# Substitutions in a nanobody designed against a DUF2789 protein

The starting design was a 120-residue nanobody modelled against a mostly helical surface of a DUF2789 domain-containing protein from Gammaproteobacteria.

Target sequence: MDTTKANLNTLFEQLGMASDPVSISHFIQGYHLDADTPIEAAGFWSQAQADFLKEGRCSDGEWSEIIDQLDTLLHKN

Starting nanobody: QVQLVESGGGLVQAGGSLRLSCAASGSIGEILLMGWYRQAPGKQRELVAAITSNGETMYGDFVKGRFTISRGNAKNTVYLQMNSLSVEDTAVYYCAAMIRIGRRRNKTYWGQGTQVTVSS

A model of the two together, with the target as the first chain:
Amino acid sequence: MDTTKANLNTLFEQLGMASDPVSISHFIQGYHLDADTPIEAAGFWSQAQADFLKEGRCSDGEWSEIIDQLDTLLHKN
Amino acid sequence: QVQLVESGGGLVQAGGSLRLSCAASGSIGEILLMGWYRQAPGKQRELVAAITSNGETMYGDFVKGRFTISRGNAKNTVYLQMNSLSVEDTAVYYCAAMIRIGRRRNKTYWGQGTQVTVSS
Repeated sequence: MDTTKANLNTLFEQLGMASDPVSISHFIQGYHLDADTPIEAAGFWSQAQADFLKEGRCSDGEWSEIIDQLDTLLHKN
Repeated sequence: QVQLVESGGGLVQAGGSLRLSCAASGSIGEILLMGWYRQAPGKQRELVAAITSNGETMYGDFVKGRFTISRGNAKNTVYLQMNSLSVEDTAVYYCAAMIRIGRRRNKTYWGQGTQVTVSS
């Protein structure tokens, strides 16, 4: 897999999840985060997934923008 | 200041089509995603379609292939092509843009909404 380009597809691949557009959309529709819950703290992640999200969100690399996109989509308000 | 201007809503018969447009203007920072949400009376606002700065698209489960989001040449404009409309699609449709306003700080801006009404 080409991992040099960060986007939602490659983010889901890094998390070990189904990463096609339909699966991503289904995931976003199936989960909801309360406004006070940061994305990495959601209860549905494994520890490894949560760690990846926390580290990627805190870096200035390409993953932080993509994680912010997912965070916004999961906070449906 | 950022302003979102929607157009294209209206009344249509079931089975018909509408095309919504939204343009962002003003002091626009980096747009991380733009999209369309809808809200029917008494229901929560729900995602219809979004397109990321990377060109990835996503759709609400209820769309079932009927709608297509696309981005205009200026990248601050999005369109929603809505086909095979049913009465259940009746709602106010809102354009939204998530814009970076600082380091690790983003803000979602919303349009005023455009009414889509599908008659049987």

All structures were computed, and every verdict on binding came from a predicted interface, not a measurement. Numbering is sequential along each chain and follows no antibody scheme.

All three binding loops (CDRs) met the target's helical stretch from E65 to L73. Nanobody L32, L33, T52, S53, N54 and M98 gathered around target Q69. CDR2 also reached target N7, L8, N9 and S25, while CDR3 arginines extended to target R57, C58 and D60. Each design below was built from, and compared with, the best so far, called the incumbent.

## N54R

Predicted affinity fell with N54R in CDR2. The asparagine had rested against target N7 and hydrogen-bonded to Q69. The arginine design could not be placed reliably, so it is only an inference that a long, charged side chain suited this spot poorly.

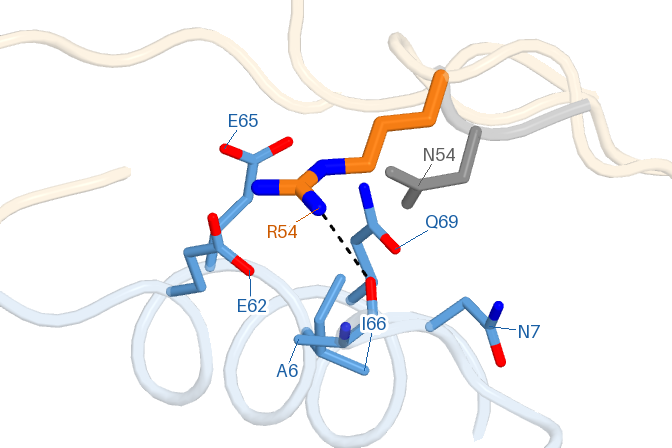
N54R, with the old side chain in gray, the new one in orange, and target residues including N7, E65 and Q69 in blue. Throughout, dashed lines are the polar contacts of just the one model drawn; the discussion ignores those that don't recur across predictions.

## S53Y

S53Y, also in CDR2, was predicted to be deleterious. Serine had formed hydrogen bonds with target E65 and Q69. No dependable pose emerged for tyrosine, whose ring may have been too large to sit so near the helix.

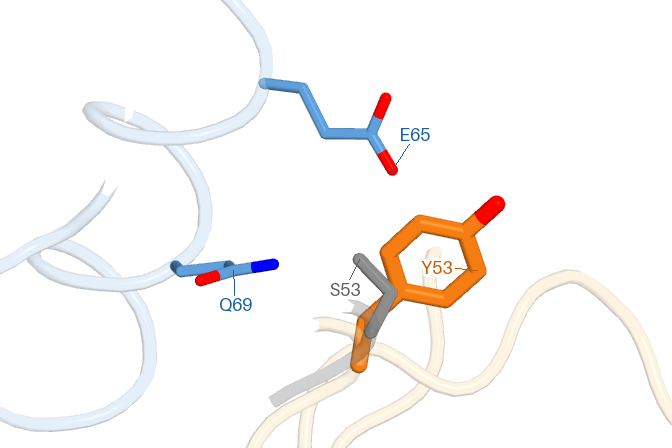
S53Y beside target E65 and Q69.

## Y59T

Y59T, at the end of CDR2, left predicted affinity about the same. Tyrosine had bonded to target S25 through its own backbone, whereas threonine only grazed S25 and Q29. The ring appeared dispensable, but the substitution was not kept.

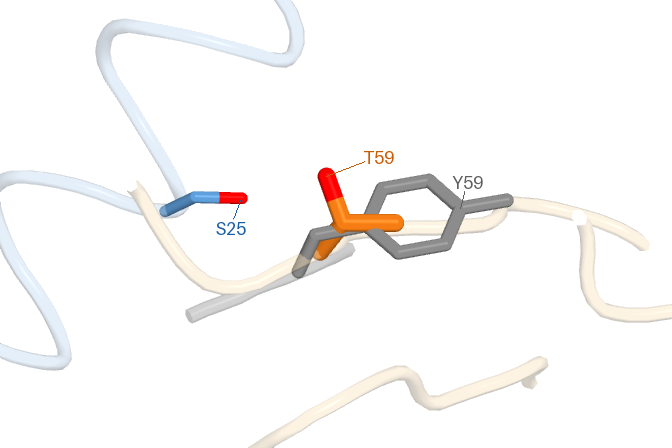
Y59T near target S25.

## Y59F

Y59F was predicted to be neutral. The position's backbone hydrogen bond shifted from target S25 to Q29. Phenylalanine is tyrosine without the hydroxyl, so that group apparently added little.

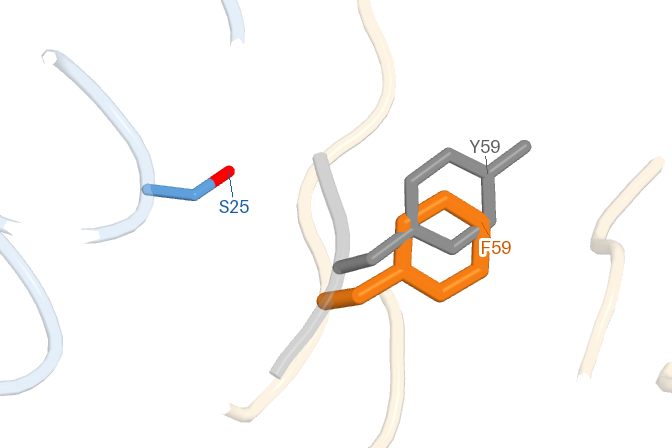
Y59F with target S25.

## Y59H

With Y59H, predicted affinity held steady. Histidine retained the backbone hydrogen bond to target S25. A contact made through the main chain can often survive a change of side chain, which may explain the tolerance here.

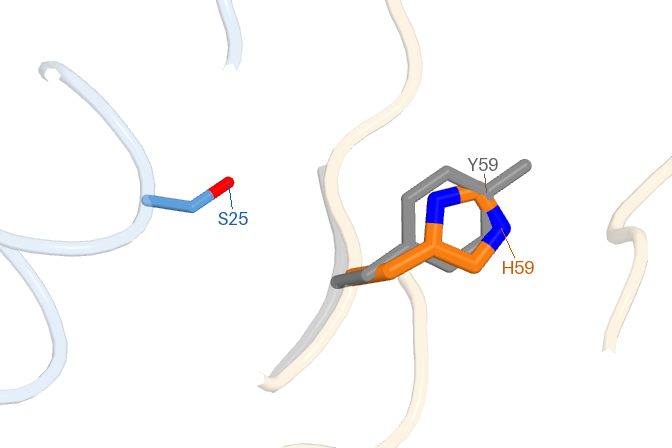
Y59H alongside target S25.

## Y59R and R104M

Pairing Y59R with R104M in CDR3 lowered predicted affinity. Y59 had bonded to target S25, while R104 had lain against target C58 and hydrogen-bonded to the backbone of R57 and C58. Methionine's side chain cannot donate such bonds, but the new pose was uncertain and neither substitution was tested alone.

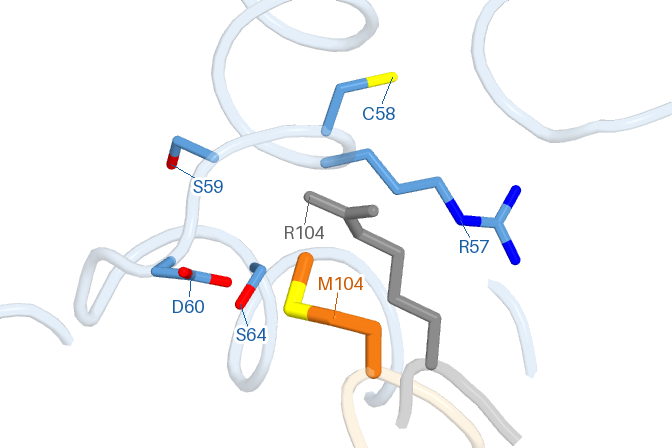
R104M near target R57, C58, S59, D60 and S64.

## N106K

N106K in CDR3 made no appreciable difference to predicted affinity. Asparagine had hydrogen-bonded to target D68; lysine leaned on D68 and formed a salt bridge with D71. One polar interaction seems to have replaced another of similar worth.

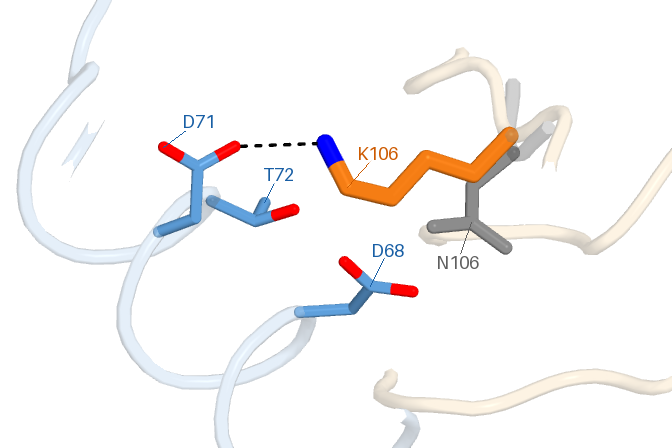
N106K with target D68, D71 and T72.

## R103Q

The CDR3 substitution R103Q was predicted to be neutral. Arginine's salt bridge with target D60 disappeared, and glutamine found no lasting partner. Salt bridges can contribute less than they appear to, since water also satisfies the separated charges.

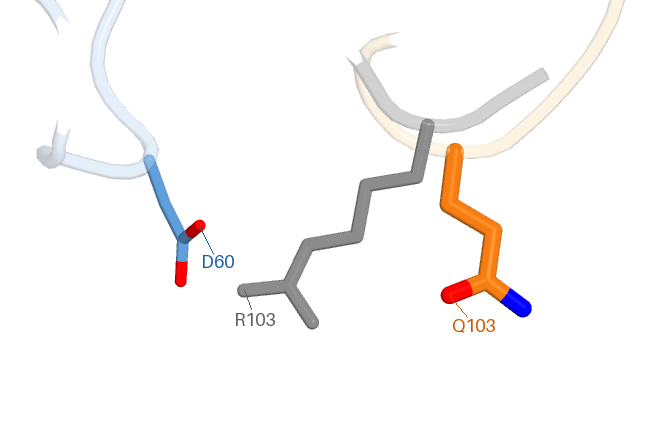
R103Q beside target D60.

## R100N

Predicted affinity dropped with R100N in CDR3. Arginine had only brushed target E65 and D68, and the variant had no trustworthy pose, so the contacts did not explain the loss. Positive charge near these acidic residues may have helped even without close contact.

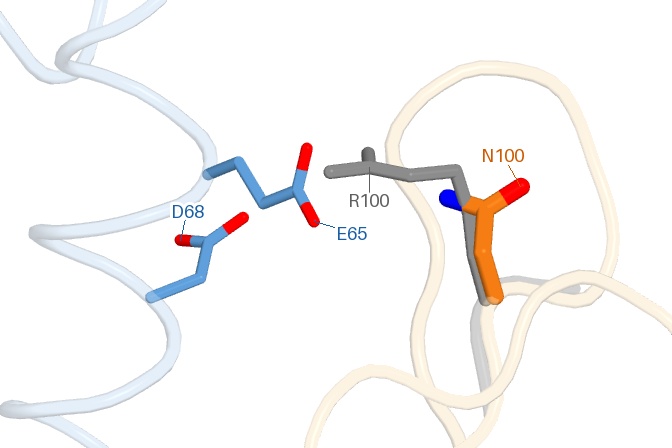
R100N, laid onto the earlier design's pose, near target E65 and D68.

## S53T

S53T was predicted to be deleterious. Threonine retains a hydroxyl like the one that had bonded to target E65 and Q69, yet the design could not be positioned with confidence. Together with S53Y, this suggested little room at position 53, even for an extra methyl group.

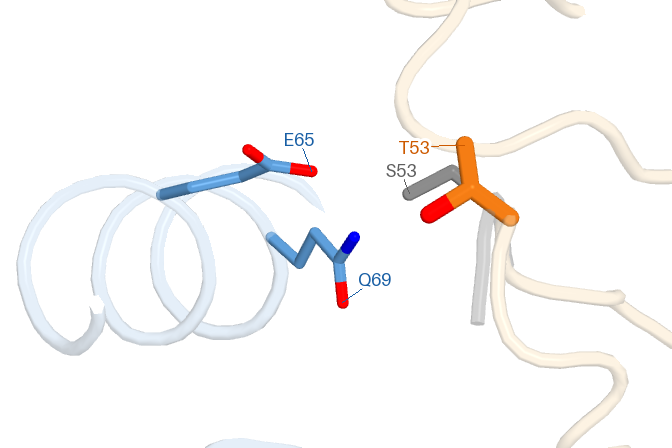
S53T with target E65 and Q69.

## R104D

R104D reduced predicted affinity. Arginine had reached the backbone of target R57 and C58, while aspartate's placement remained unresolved. It is shorter, lacks arginine's hydrogen-bond donors and might have been repelled by target D60.

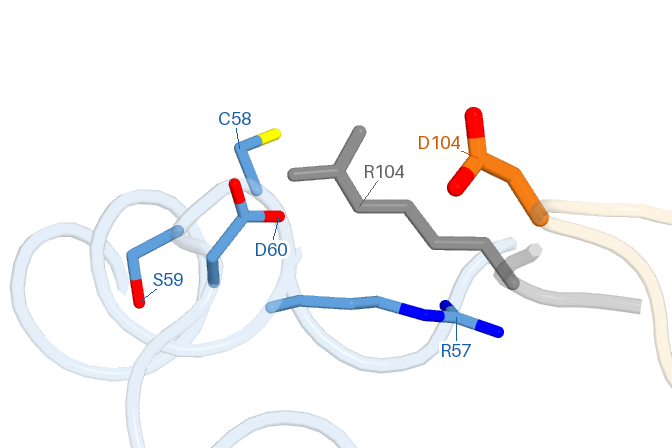
R104D near target R57, C58, S59 and D60.

## L32N and R104D

Predicted affinity fell when L32N in CDR1 accompanied R104D. Leucine had packed against target E65, with its backbone bonded to Q69. No reliable pose showed what asparagine did, and because R104D was unfavorable alone, the effect of L32N stayed unknown.

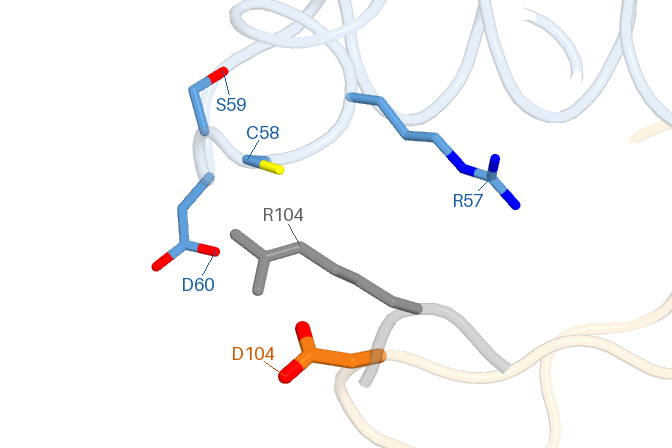
R104D, overlaid on the earlier design's pose, beside target R57 through D60.

## T52F and R104D

T52F in CDR2, combined with R104D, was predicted to be deleterious. Threonine had sat against target Q69, where a phenyl ring would need more space. The new arrangement was uncertain, however, and R104D could have accounted for the decline.

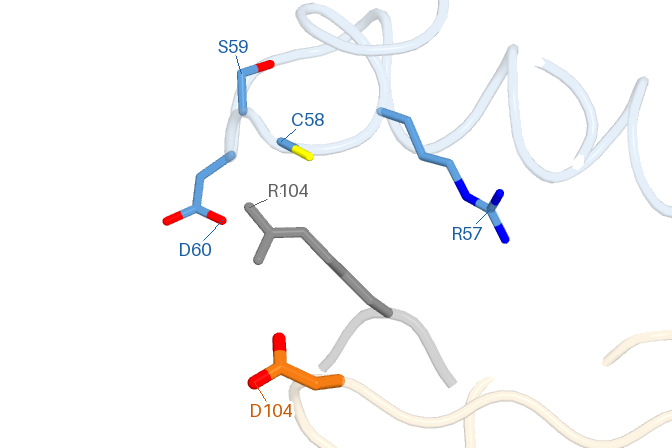
R104D and target R57 through D60, with the variant placed on the earlier design's pose.

## M58L

Predicted affinity rose with M58L in CDR2. Methionine had touched target L8 and L73, whereas leucine settled against I24. Both are hydrophobic, but the branched, less flexible leucine may have fitted this nonpolar patch better. This design replaced the starting one as the incumbent.

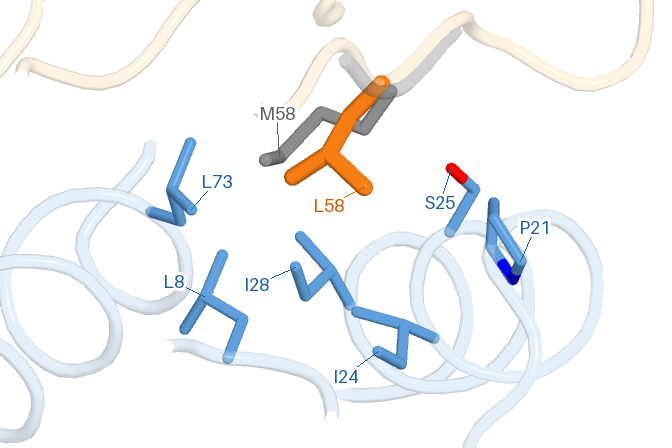
M58L among target L8, P21, I24, S25, I28 and L73.

## L33F and R103E

Adding L33F in CDR1 and R103E to the M58L incumbent sharply lowered predicted affinity. L33 had rested on target Q69 and L73, and R103 had paired with target D60. Crowding by the ring and repulsion between acids were both plausible, but no credible pose emerged and the substitutions were not separated.

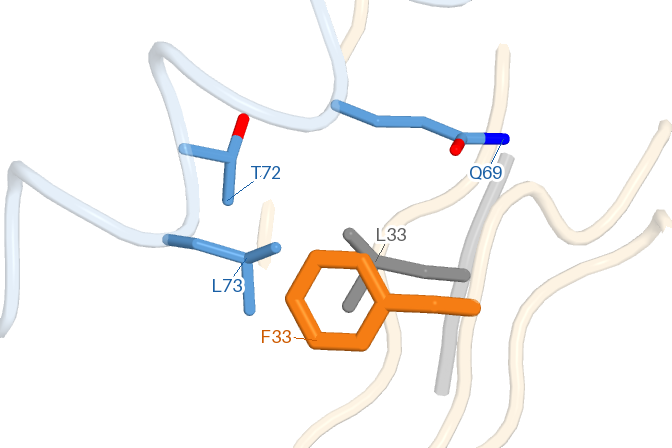
L33F beside target Q69, T72 and L73.

## T52F and N106Y

Together, T52F and N106Y were predicted to be strongly deleterious. Threonine had contacted target Q69, and asparagine had bonded to D68. Aromatic rings in place of these compact residues may have obstructed the approach to the helix, although the pose was unresolved and neither could be blamed individually.

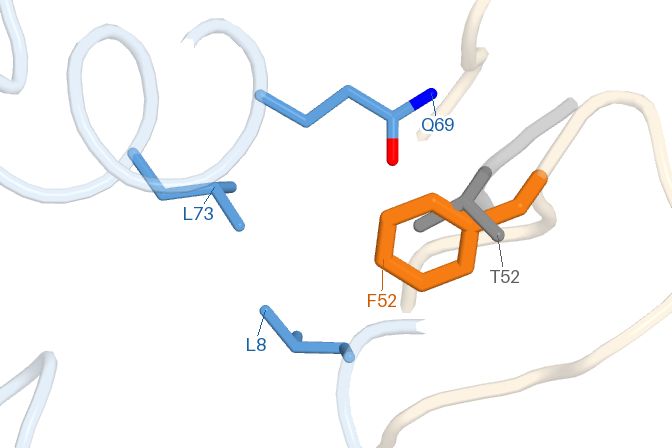
T52F near target L8, Q69 and L73.

## M98L

M98L in CDR3 was predicted to be beneficial. In the incumbent, methionine had lain against target D68 and T72; leucine met D68 and Q69. Elsewhere, nanobody Y37 gained packing with target K76, nanobody T108 bonded to target T72, and nanobody R100 moved its salt bridge from target D68 to E65.

Nanobody S53 lost its hydrogen bonds to target E65 and Q69, so the gain may have reflected a broader resettling of the interface. M98L was carried forward with M58L.

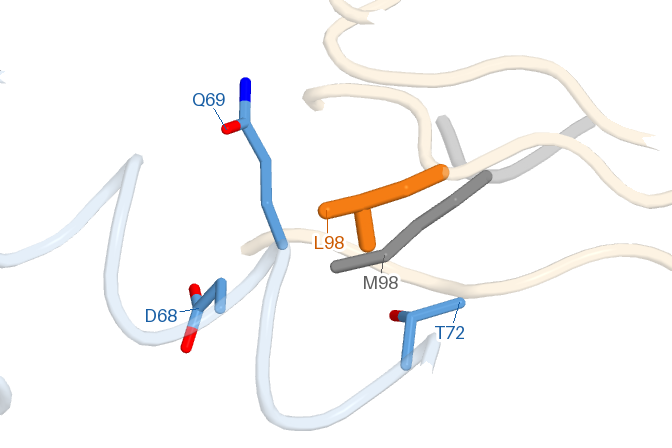
M98L with target D68, Q69 and T72.

## E30W and A50V

With E30W in CDR1 and A50V in CDR2, predicted affinity rose. Glutamate had held a negative charge close to target E65, whereas tryptophan packed against that residue and hydrogen-bonded to it. Alanine had scarcely reached target L73, and the larger valine made nonpolar contact with it. Relieved repulsion and fuller packing could both have helped, but their shares were unknown.

Nanobody S53 regained its bond to target Q69, and framework D61 added bonds to target Q29. Packing was lost between nanobody L33 and target T72, and between nanobody L98 and target D68 and Q69. Both substitutions entered the incumbent.

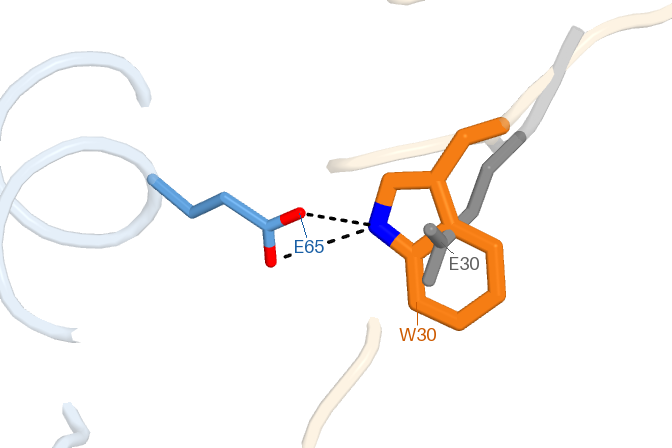
E30W beside target E65.

## T52F and R103E

Predicted affinity fell steeply with T52F plus R103E. Phenylalanine touched target L8 and L73 as well as threonine's partner Q69, while glutamate gave up the salt bridge to target D60. Other contacts appeared, including a bond from nanobody Y37 to the backbone of target L73.

However, nanobody W30 and S53 lost their bonds to target E65 and Q69, and nanobody N54 no longer packed against target N7. The ring may have displaced its neighbors, or the added negative charge may have been costly. Neither substitution was kept.

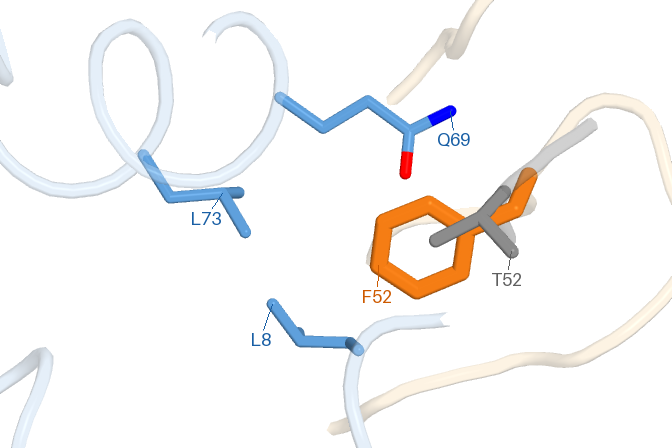
T52F among target L8, Q69 and L73.

## The final design

The best design carried E30W, A50V, M58L and M98L. It ranked far above the start in predicted affinity, and its interface was modelled with moderate confidence.

Final nanobody: QVQLVESGGGLVQAGGSLRLSCAASGSIGWILLMGWYRQAPGKQRELVAVITSNGETLYGDFVKGRFTISRGNAKNTVYLQMNSLSVEDTAVYYCAALIRIGRRRNKTYWGQGTQVTVSS

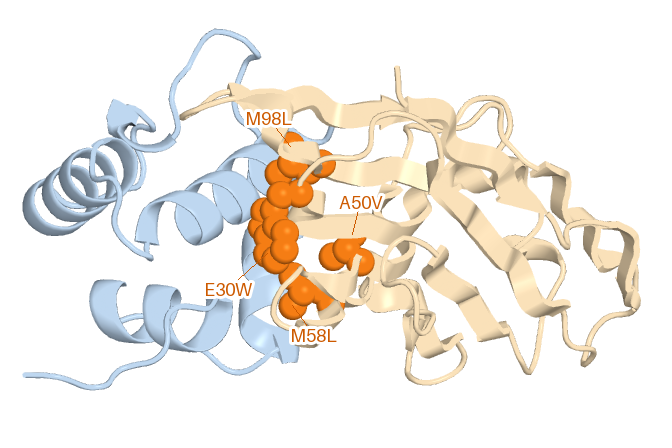
The whole final complex, with the target in pale blue, the nanobody in pale orange and the side chains that differ from the start as orange spheres.

## What this target wants from a binder

The predictions favored aliphatic side chains of moderate size on the target's helices. In the final design, nanobody L32 lay against target E65, L33 and V50 against target L73, L98 against target T72, and L58 against target P21 and I24. Leucine outranked methionine at both 58 and 98.

Compact polar residues were preferred near target Q69 and N7, where nanobody T52, S53 and N54 sat. Nanobody E56 bonded to the backbone of target L8 and N9, though it was never varied. Near the acidic target E65 and D68, the predictions favored keeping R100 and, in combination with V50, having tryptophan at 30. Arginine also fared best at 104, although in the final model it touched target C58 while lying near the like charge of R57.

Nanobody position 59 tolerated threonine, phenylalanine or histidine, 103 accepted glutamine, and 106 accepted lysine. The predictions argued against enlarging 53, placing arginine at 54 or placing aspartate at 104. Phenylalanine at 33 or 52, tyrosine at 106 and glutamate at 103 appeared only in unfavorable pairs, so the case against each was less direct.